# Fitting a nanobody to a bacterial immunity protein

The target was an immunity protein from a contact-dependent growth inhibition system of Enterobacterales, possibly a single domain of the full protein. Such proteins protect a bacterium by neutralizing a matching toxin.

Target sequence: MKFENIAYLLGAYFHQDWFYDAPSPDDVIRNFIERESTARILALKQELDQLLDSDKASISDSFIIDNNGYYDPHVDGLTVYEWLKKIQMMLI

Starting nanobody (VHH) sequence: DVQLVESGGGLVQAGGSLRLSCAASGFTFSDYDMYWGRQAPGKGREWVSGISSDGDFTAYASSVKGRFTISRDNAKNTLYLQMNNLKPEDTALYYCARLEINKGLNTLSEYWGQGTQVTVSS

Structure prediction before any mutation:
Amino acid sequence: MKFENIAYLLGAYFHQDWFYDAPSPDDVIRNFIERESTARILALKQELDQLLDSDKASISDSFIIDNNGYYDPHVDGLTVYEWLKKIQMMLI
Amino acid sequence: DVQLVESGGGLVQAGGSLRLSCAASGFTFSDYDMYWGRQAPGKGREWVSGISSDGDFTAYASSVKGRFTISRDNAKNTLYLQMNNLKPEDTALYYCARLEINKGLNTLSEYWGQGTQVTVSS
Repeated sequence: MKFENIAYLLGAYFHQDWFYDAPSPDDVIRNFIERESTARILALKQELDQLLDSDKASISDSFIIDNNGYYDPHVDGLTVYEWLKKIQMMLI
Repeated sequence: DVQLVESGGGLVQAGGSLRLSCAASGFTFSDYDMYWGRQAPGKGREWVSGISSDGDFTAYASSVKGRFTISRDNAKNTLYLQMNNLKPEDTALYYCARLEINKGLNTLSEYWGQGTQVTVSS
């Protein structure tokens, strides 16, 4: 699997009932940063850098659900790309 | 005092292998995630690989995945990087690092070694 740590974030933290764990997607990301090792957080950052490094990569609208994530960024006015970019910017 | 001392660098032909070591002292090595970074001439420092404190989680930059293997021996306070199928673009000063994200967000505690030079000739 090419983006194992992105898949881990989406599957483990944006699972089917993610909203019960946190009131917003941003809070889910903050929980991830609080709970996960530095090694995993930096690996996730590297994968996002690789994924988003090409000019507006052709990231499928189904990318999140294909990686077992249950958040739809469109409900917050974001494309999948824009949301992944937001996550990238939240990571050191 | 945190000290990280790298060794094992050198000149190698393309396709060759090297094994880097990093001797750690001044802290409880087994409590910390550890990293390799590298810096080619005229470029910024780039993350290469990381390993969790217990060794159970490892990760790699895409440019080295499948060729490099990070490992640690907590009994010897030593971090390793096995580098196989080396390419000229792997030429860089390689650094051992202890990096820790402060839970308050947006801050990173960093300790870096002095580095060991790897030069890969074509």

Residues are numbered sequentially along each chain, without an antibody numbering scheme. The site centered on a helical stretch of the target from Thr38 to Gln50, together with the short loop and helix end just before it. The nanobody's Asp33 and Tyr35, in CDR1, met the start of that stretch, and Phe57 in CDR2 lay alongside. CDR3 contributed Leu99, Ile101 and Lys103, while framework residues Trp47 and Ser62 reached farther along the helix.

All structures and binding outcomes here were computed, not measured. Each variant made one edit to the best design so far, called the incumbent.

## CDR3 near the target's C-terminus

Asn106→Leu was predicted to have no appreciable effect on binding to the target. The binder's asparagine had only grazed target Met90 and Ile92, and leucine did the same while also brushing target Ile33. Such glancing contact probably buried too little surface to reward a hydrophobic side chain. The starting design remained the incumbent.

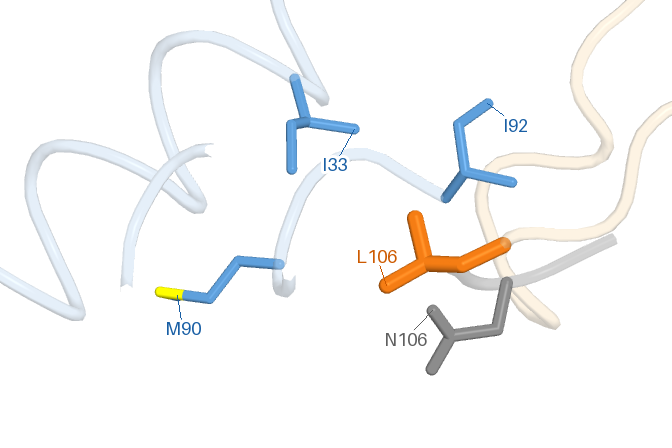
Asn106→Leu near target Ile33, Met90 and Ile92, with the old side chain in gray, the new one in orange and target residues in blue. These views use one predicted model apiece and draw its polar contacts as dashes; only those that persist from model to model count as bonds in the text.

## CDR1 and CDR2 around target Ala39

With Ser52→Phe introduced, the binder's predicted affinity for the target fell sharply. The small CDR2 serine had lightly touched target Ala39, whereas the variant could not be placed reliably on the target. A bulky ring may have crowded this spot, though there were no trustworthy contacts to confirm it. Serine stayed.

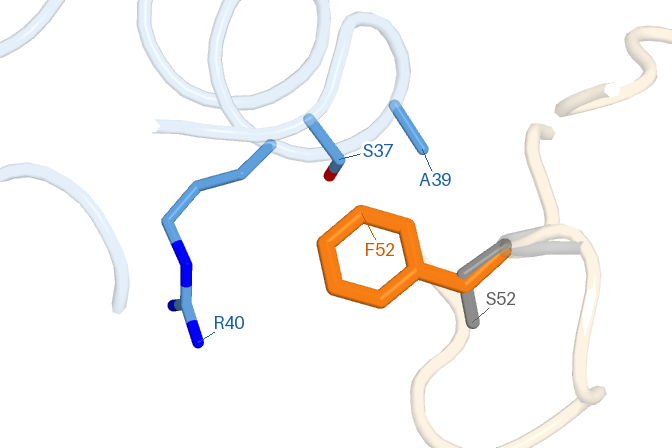
Ser52→Phe, with the variant laid onto the earlier design's pose beside target Ser37, Ala39 and Arg40.

With Asp33→Gly, modelled binding came out far weaker than for the incumbent. The binder's aspartate had hydrogen-bonded to the backbone of target Thr38 and Ala39 and rested against Ala39. Glycine yielded no dependable complex and was dropped. A carboxylate suits the exposed backbone NH groups at the start of a helix, so the edit plausibly removed an anchor.

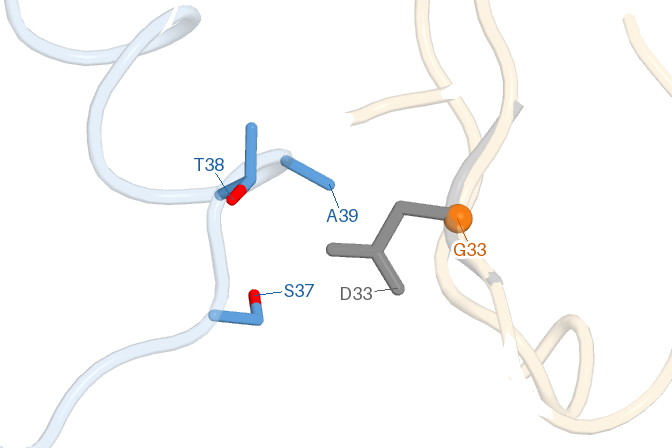
Asp33→Gly, with the variant laid onto the earlier design's pose beside target Ser37, Thr38 and Ala39.

Gly50→Thr was computed to be favorable for binding, and this variant became the incumbent. Glycine at this CDR2 position had made no consistent contact, whereas threonine settled against target Ala39. Binder Tyr35 lost its packing against target Thr38 along the way. The likely benefit was that a short side chain filled a gap beside the alanine's methyl group.

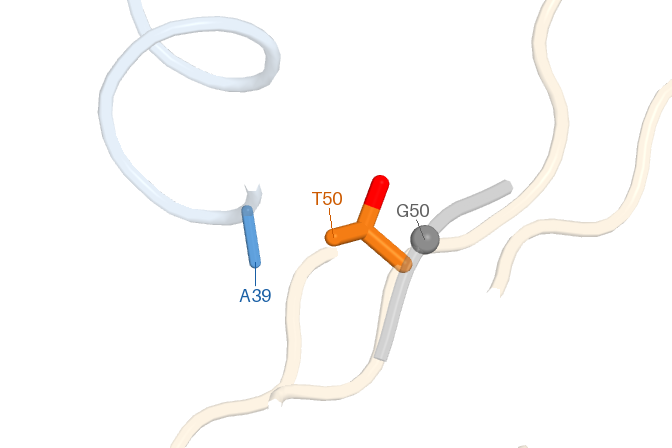
Gly50→Thr beside target Ala39.

With Phe57→Pro introduced, the expected affinity fell, and the edit was discarded. The binder's ring had spread across target Asn5, Ala39, Arg40 and Ala43, while proline held no lasting contact. Binder Asp33 also lost its hold on target Thr38 and Ala39. A new backbone hydrogen bond from binder Trp47 to target Gln46, and contact between binder Lys103 and target Glu34, apparently could not compensate.

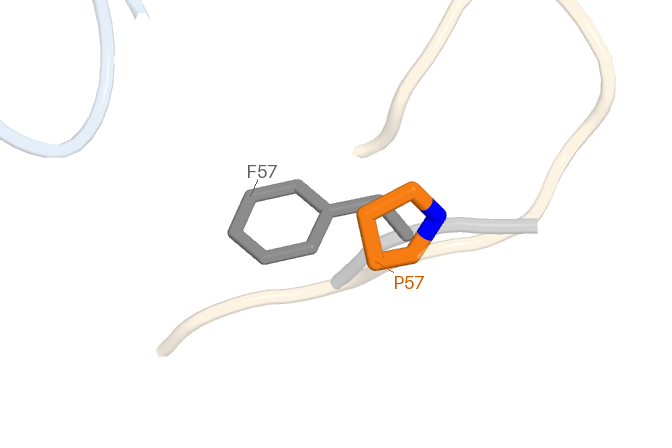
Asp-free view aside, this close-up shows Phe57→Pro, with the old binder laid onto the new pose.

With Asp56→Ser, predicted binding came out about equal to the incumbent's. Neither side chain at this CDR2 position engaged the target consistently, which probably explains why removing the negative charge mattered so little. Aspartate was retained.

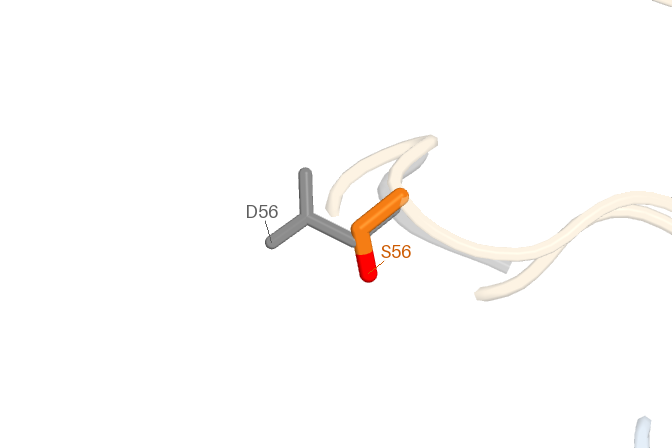
Asp56→Ser, with no target residue close enough to be drawn.

Tyr35→Arg was unfavorable in the prediction and was not kept. The binder's tyrosine had hydrogen-bonded to the backbone of target Ala39 and lain against Ala39 and Leu42, but arginine merely skimmed Leu42. A flexible, charged side chain seems a poor substitute for a ring on this nonpolar patch.

The effects spread across the interface. Binder Ser62 and Ile101 lost their hydrogen bonds to target Gln50 and Thr38, respectively, and binder Trp47 left target Ala43. In exchange, binder Asp33 and Leu99 gained packing against target Thr38, as did binder Lys103 against target Glu34.

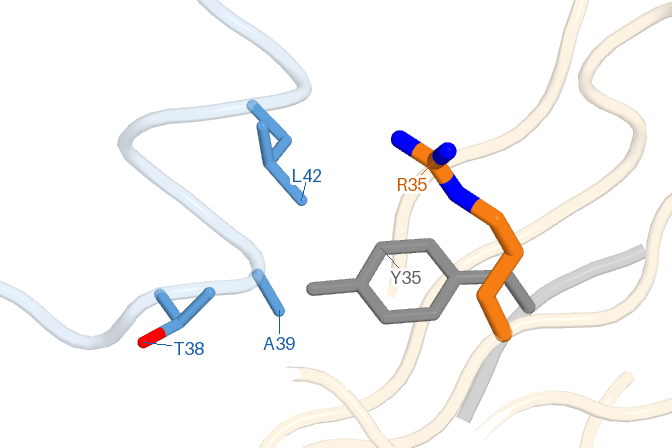
Tyr35→Arg beside target Thr38, Ala39 and Leu42.

## CDR3 beside target Thr38 and Leu42

With Leu99→Gln introduced, the computed affinity dropped steeply. The binder's leucine had nestled against target Leu42, and with glutamine no convincing arrangement of the complex emerged. The side chains are similar in size, which suggests that the trouble lay in bringing a polar amide to a hydrophobic contact. Leucine stayed.

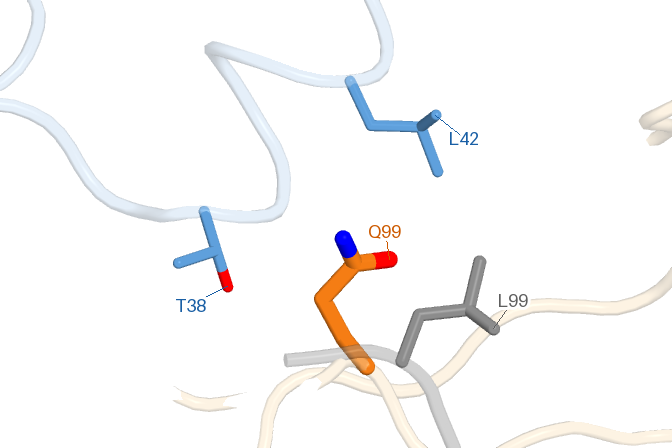
Leu99→Gln beside target Thr38 and Leu42.

With Glu100→Tyr, modelled binding was roughly level with the incumbent's, and the edit was not adopted. Both side chains only brushed target Thr38, so their very different chemistry probably had little to act on. Binder Asp33 lost its hydrogen bond to the backbone of target Thr38 without an evident net cost.

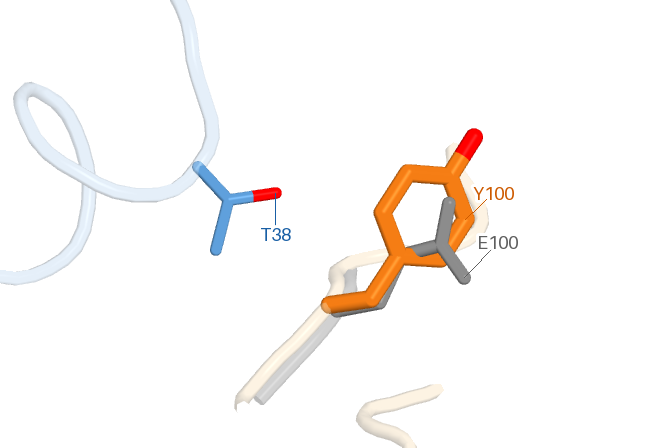
Glu100→Tyr beside target Thr38.

## CDR2 along target Ser37 to Ala43

Ser52→Tyr was predicted to be unfavorable for binding. Where the binder's serine had just grazed target Ala39, tyrosine pressed against target Ser37 and Ala39 and hydrogen-bonded to Ser37. Binder Asp33 lost its bond to target Thr38, but that had been tolerated in the previous variant, so the contacts alone do not explain the result. Together with the phenylalanine variant, it suggests that an aromatic ring was too large here. The incumbent stood.

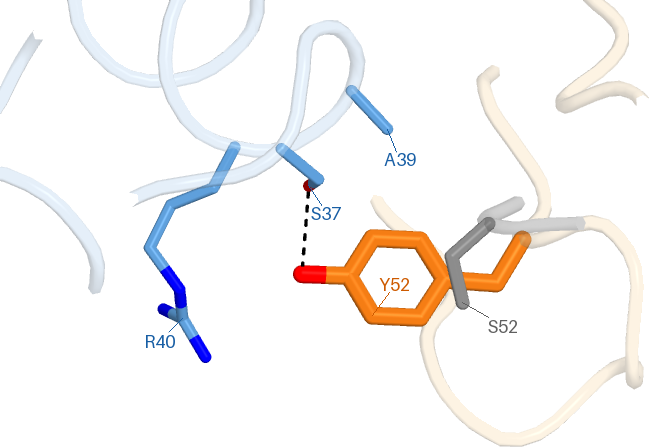
Ser52→Tyr beside target Ser37, Ala39 and Arg40.

With Phe57→Tyr introduced, the modelled affinity declined, so phenylalanine was kept. Tyrosine still lay against target Ala39 and Arg40, but it traded packing against target Asn5 for a hydrogen bond and lost touch with target Ala43. The bond between binder Asp33 and target Thr38 also disappeared. Accommodating the hydroxyl may have shifted the ring out of its best position.

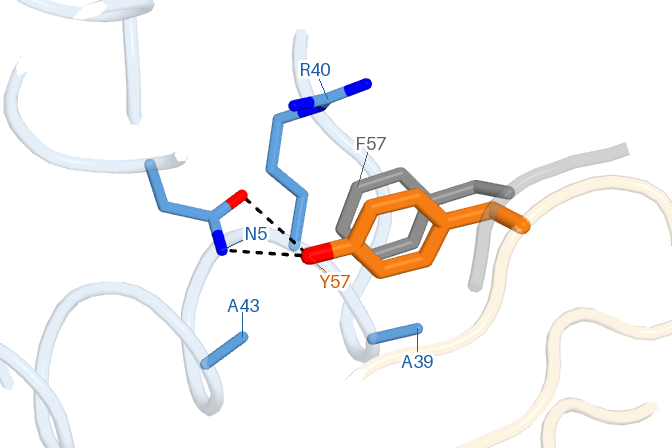
Phe57→Tyr among target Asn5, Ala39, Arg40 and Ala43.

With Ser52→Thr, predicted binding came out stronger than for the incumbent, and the edit was carried forward alongside Gly50→Thr. Threonine preserved the light touch on target Ala39 and added another on target Ser37, while binder Phe57 lost contact with target Asn5. These small changes do not clearly account for the gain. Perhaps the extra methyl group improved the fit or steadied CDR2 without the bulk of a ring.

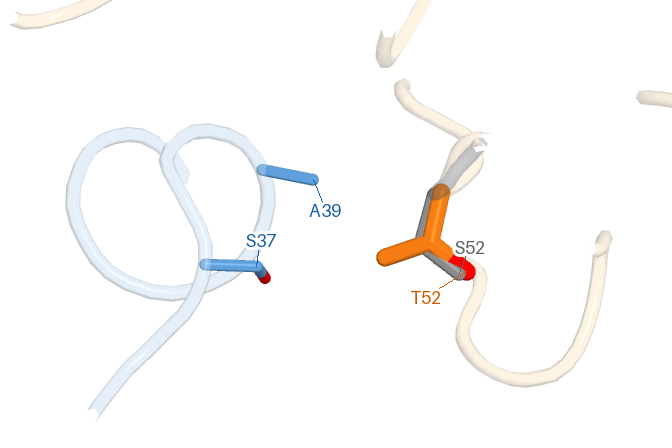
Ser52→Thr beside target Ser37 and Ala39.

## The helix face at target Ala39, Leu42 and Ala43

Tyr35→Phe was computed to favor binding and joined both threonines in the new incumbent. In the preceding design, the binder's tyrosine had hydrogen-bonded to the backbone of target Thr38 and Ala39 and leaned on Ala39 and Leu42. Phenylalanine gave up those bonds, kept the packing and extended it to target Thr38. A buried hydroxyl must repay the cost of leaving water, and this one may not have done so. Given the arginine result, the ring appeared to be the valuable part.

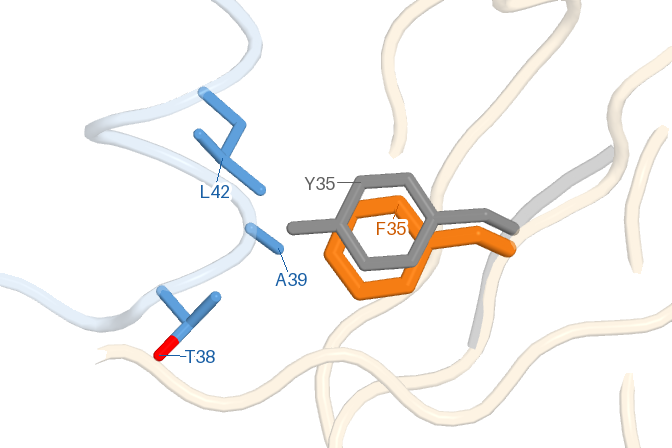
Tyr35→Phe beside target Thr38, Ala39 and Leu42.

With Thr50→Met introduced, the expected affinity fell a long way. Methionine maintained the threonine's contact with target Ala39 and also reached target Leu42, so no lost contact explains the drop. Since threonine had outperformed glycine too, the space probably suited a short side chain and took a long one only with strain. Threonine remained.

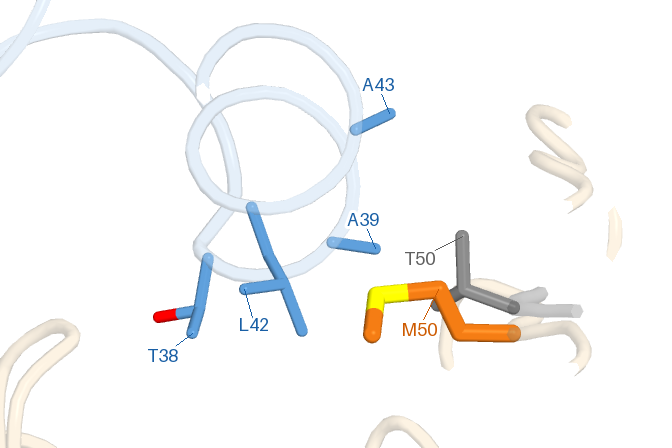
Thr50→Met among target Thr38, Ala39, Leu42 and Ala43.

With Phe57→Leu, computed binding was far weaker than for the incumbent, and the edit was rejected. The binder's phenylalanine had covered target Ala39, Arg40 and Ala43, whereas the leucine variant found no reliable placement. Hydrophobicity alone was apparently insufficient. Read with the proline and tyrosine variants, this pointed to a need for a flat ring without a polar tip.

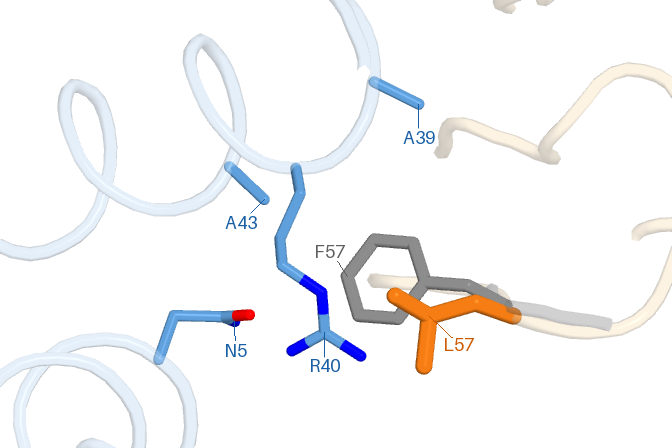
Phe57→Leu, with the variant laid onto the earlier design's pose beside target Asn5, Ala39, Arg40 and Ala43.

## CDR3 near target Ile33 to Glu36

Asn106→Arg was predicted to be strongly unfavorable and was left behind. The binder's asparagine had only skimmed target Ile92, yet the arginine variant produced no trustworthy complex, leaving the cause uncertain. Because leucine had been tolerated here in the starting design, arginine's length or charge is a likelier culprit than the loss of asparagine.

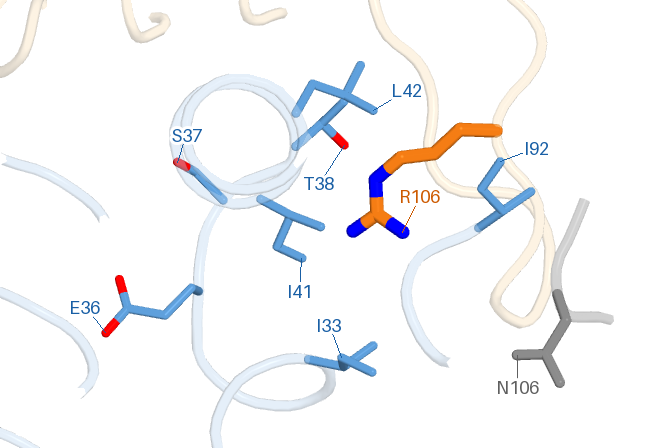
Asn106→Arg, with the variant laid onto the earlier design's pose near target residues including Ile33, Glu36, Ile41 and Ile92.

With Lys103→Phe introduced, the predicted affinity fell sharply, and lysine was retained. The binder's lysine had hydrogen-bonded to the backbone of target Ile33, Glu34 and Glu36 while lying along Ile33 and Glu34. Phenylalanine instead rested against target Ile41. Binder Leu99 gained contact with target Thr38, but binder Ile101 lost its backbone hydrogen bond to that residue, and binder Phe35 came away from target Thr38 and Ala39. Lysine's ammonium group suits the free carbonyls at the end of a helix, and losing that interaction probably unsettled the wider interface.

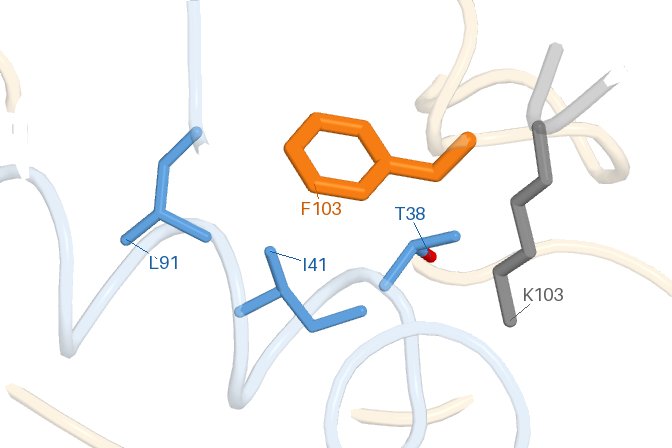
Lys103→Phe, with the old binder laid onto the new pose near target Thr38, Ile41 and Leu91.

## The whole interface

The best design carried Tyr35→Phe/Gly50→Thr/Ser52→Thr. It was predicted to bind far better than the starting nanobody, and its interface was modelled with confidence.

Final sequence: DVQLVESGGGLVQAGGSLRLSCAASGFTFSDYDMFWGRQAPGKGREWVSTITSDGDFTAYASSVKGRFTISRDNAKNTLYLQMNNLKPEDTALYYCARLEINKGLNTLSEYWGQGTQVTVSS

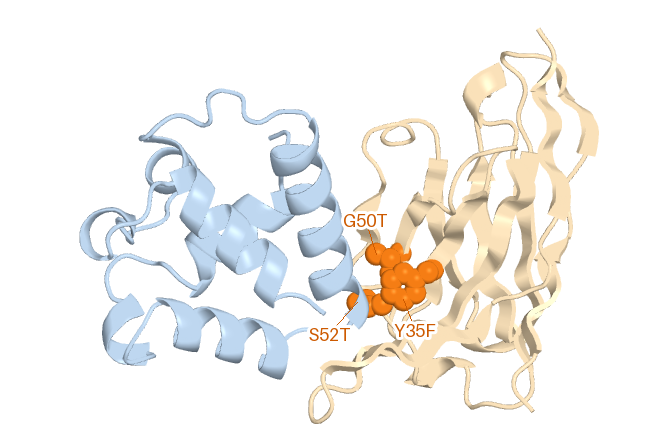
The whole final complex, with the target in pale blue, the binder in pale orange and the side chains of Tyr35→Phe/Gly50→Thr/Ser52→Thr as orange spheres.

The predictions favored a close, largely nonpolar fit around target Thr38, Ala39, Leu42 and Ala43. On the binder, that meant phenylalanine at 35 and 57, aliphatic side chains at Leu99 and Ile101, and compact threonines at 50 and 52. They also favored keeping the polar side chains that gripped the target's backbone, Asp33 at the start of one helix and Lys103 at the end of the preceding one. Binder framework residues completed the modelled interface, although no edit tested them: Trp47 lay against target Ala43 and Gln46, Ser62 hydrogen-bonded to target Gln50, and Lys65 formed a salt bridge with target Glu4.

On the binder, the predictions argued against a long side chain at 50, aromatic rings at 52, arginine at 35 or 106, a polar amide at 99, and removing or hydroxylating the ring at 57. The edits tried at 56 and 100 offered no gain. Added bulk or a new hydrogen bond did not by itself improve predicted binding; what did was a modest adjustment of shape around target Ala39, with the backbone anchors left in place.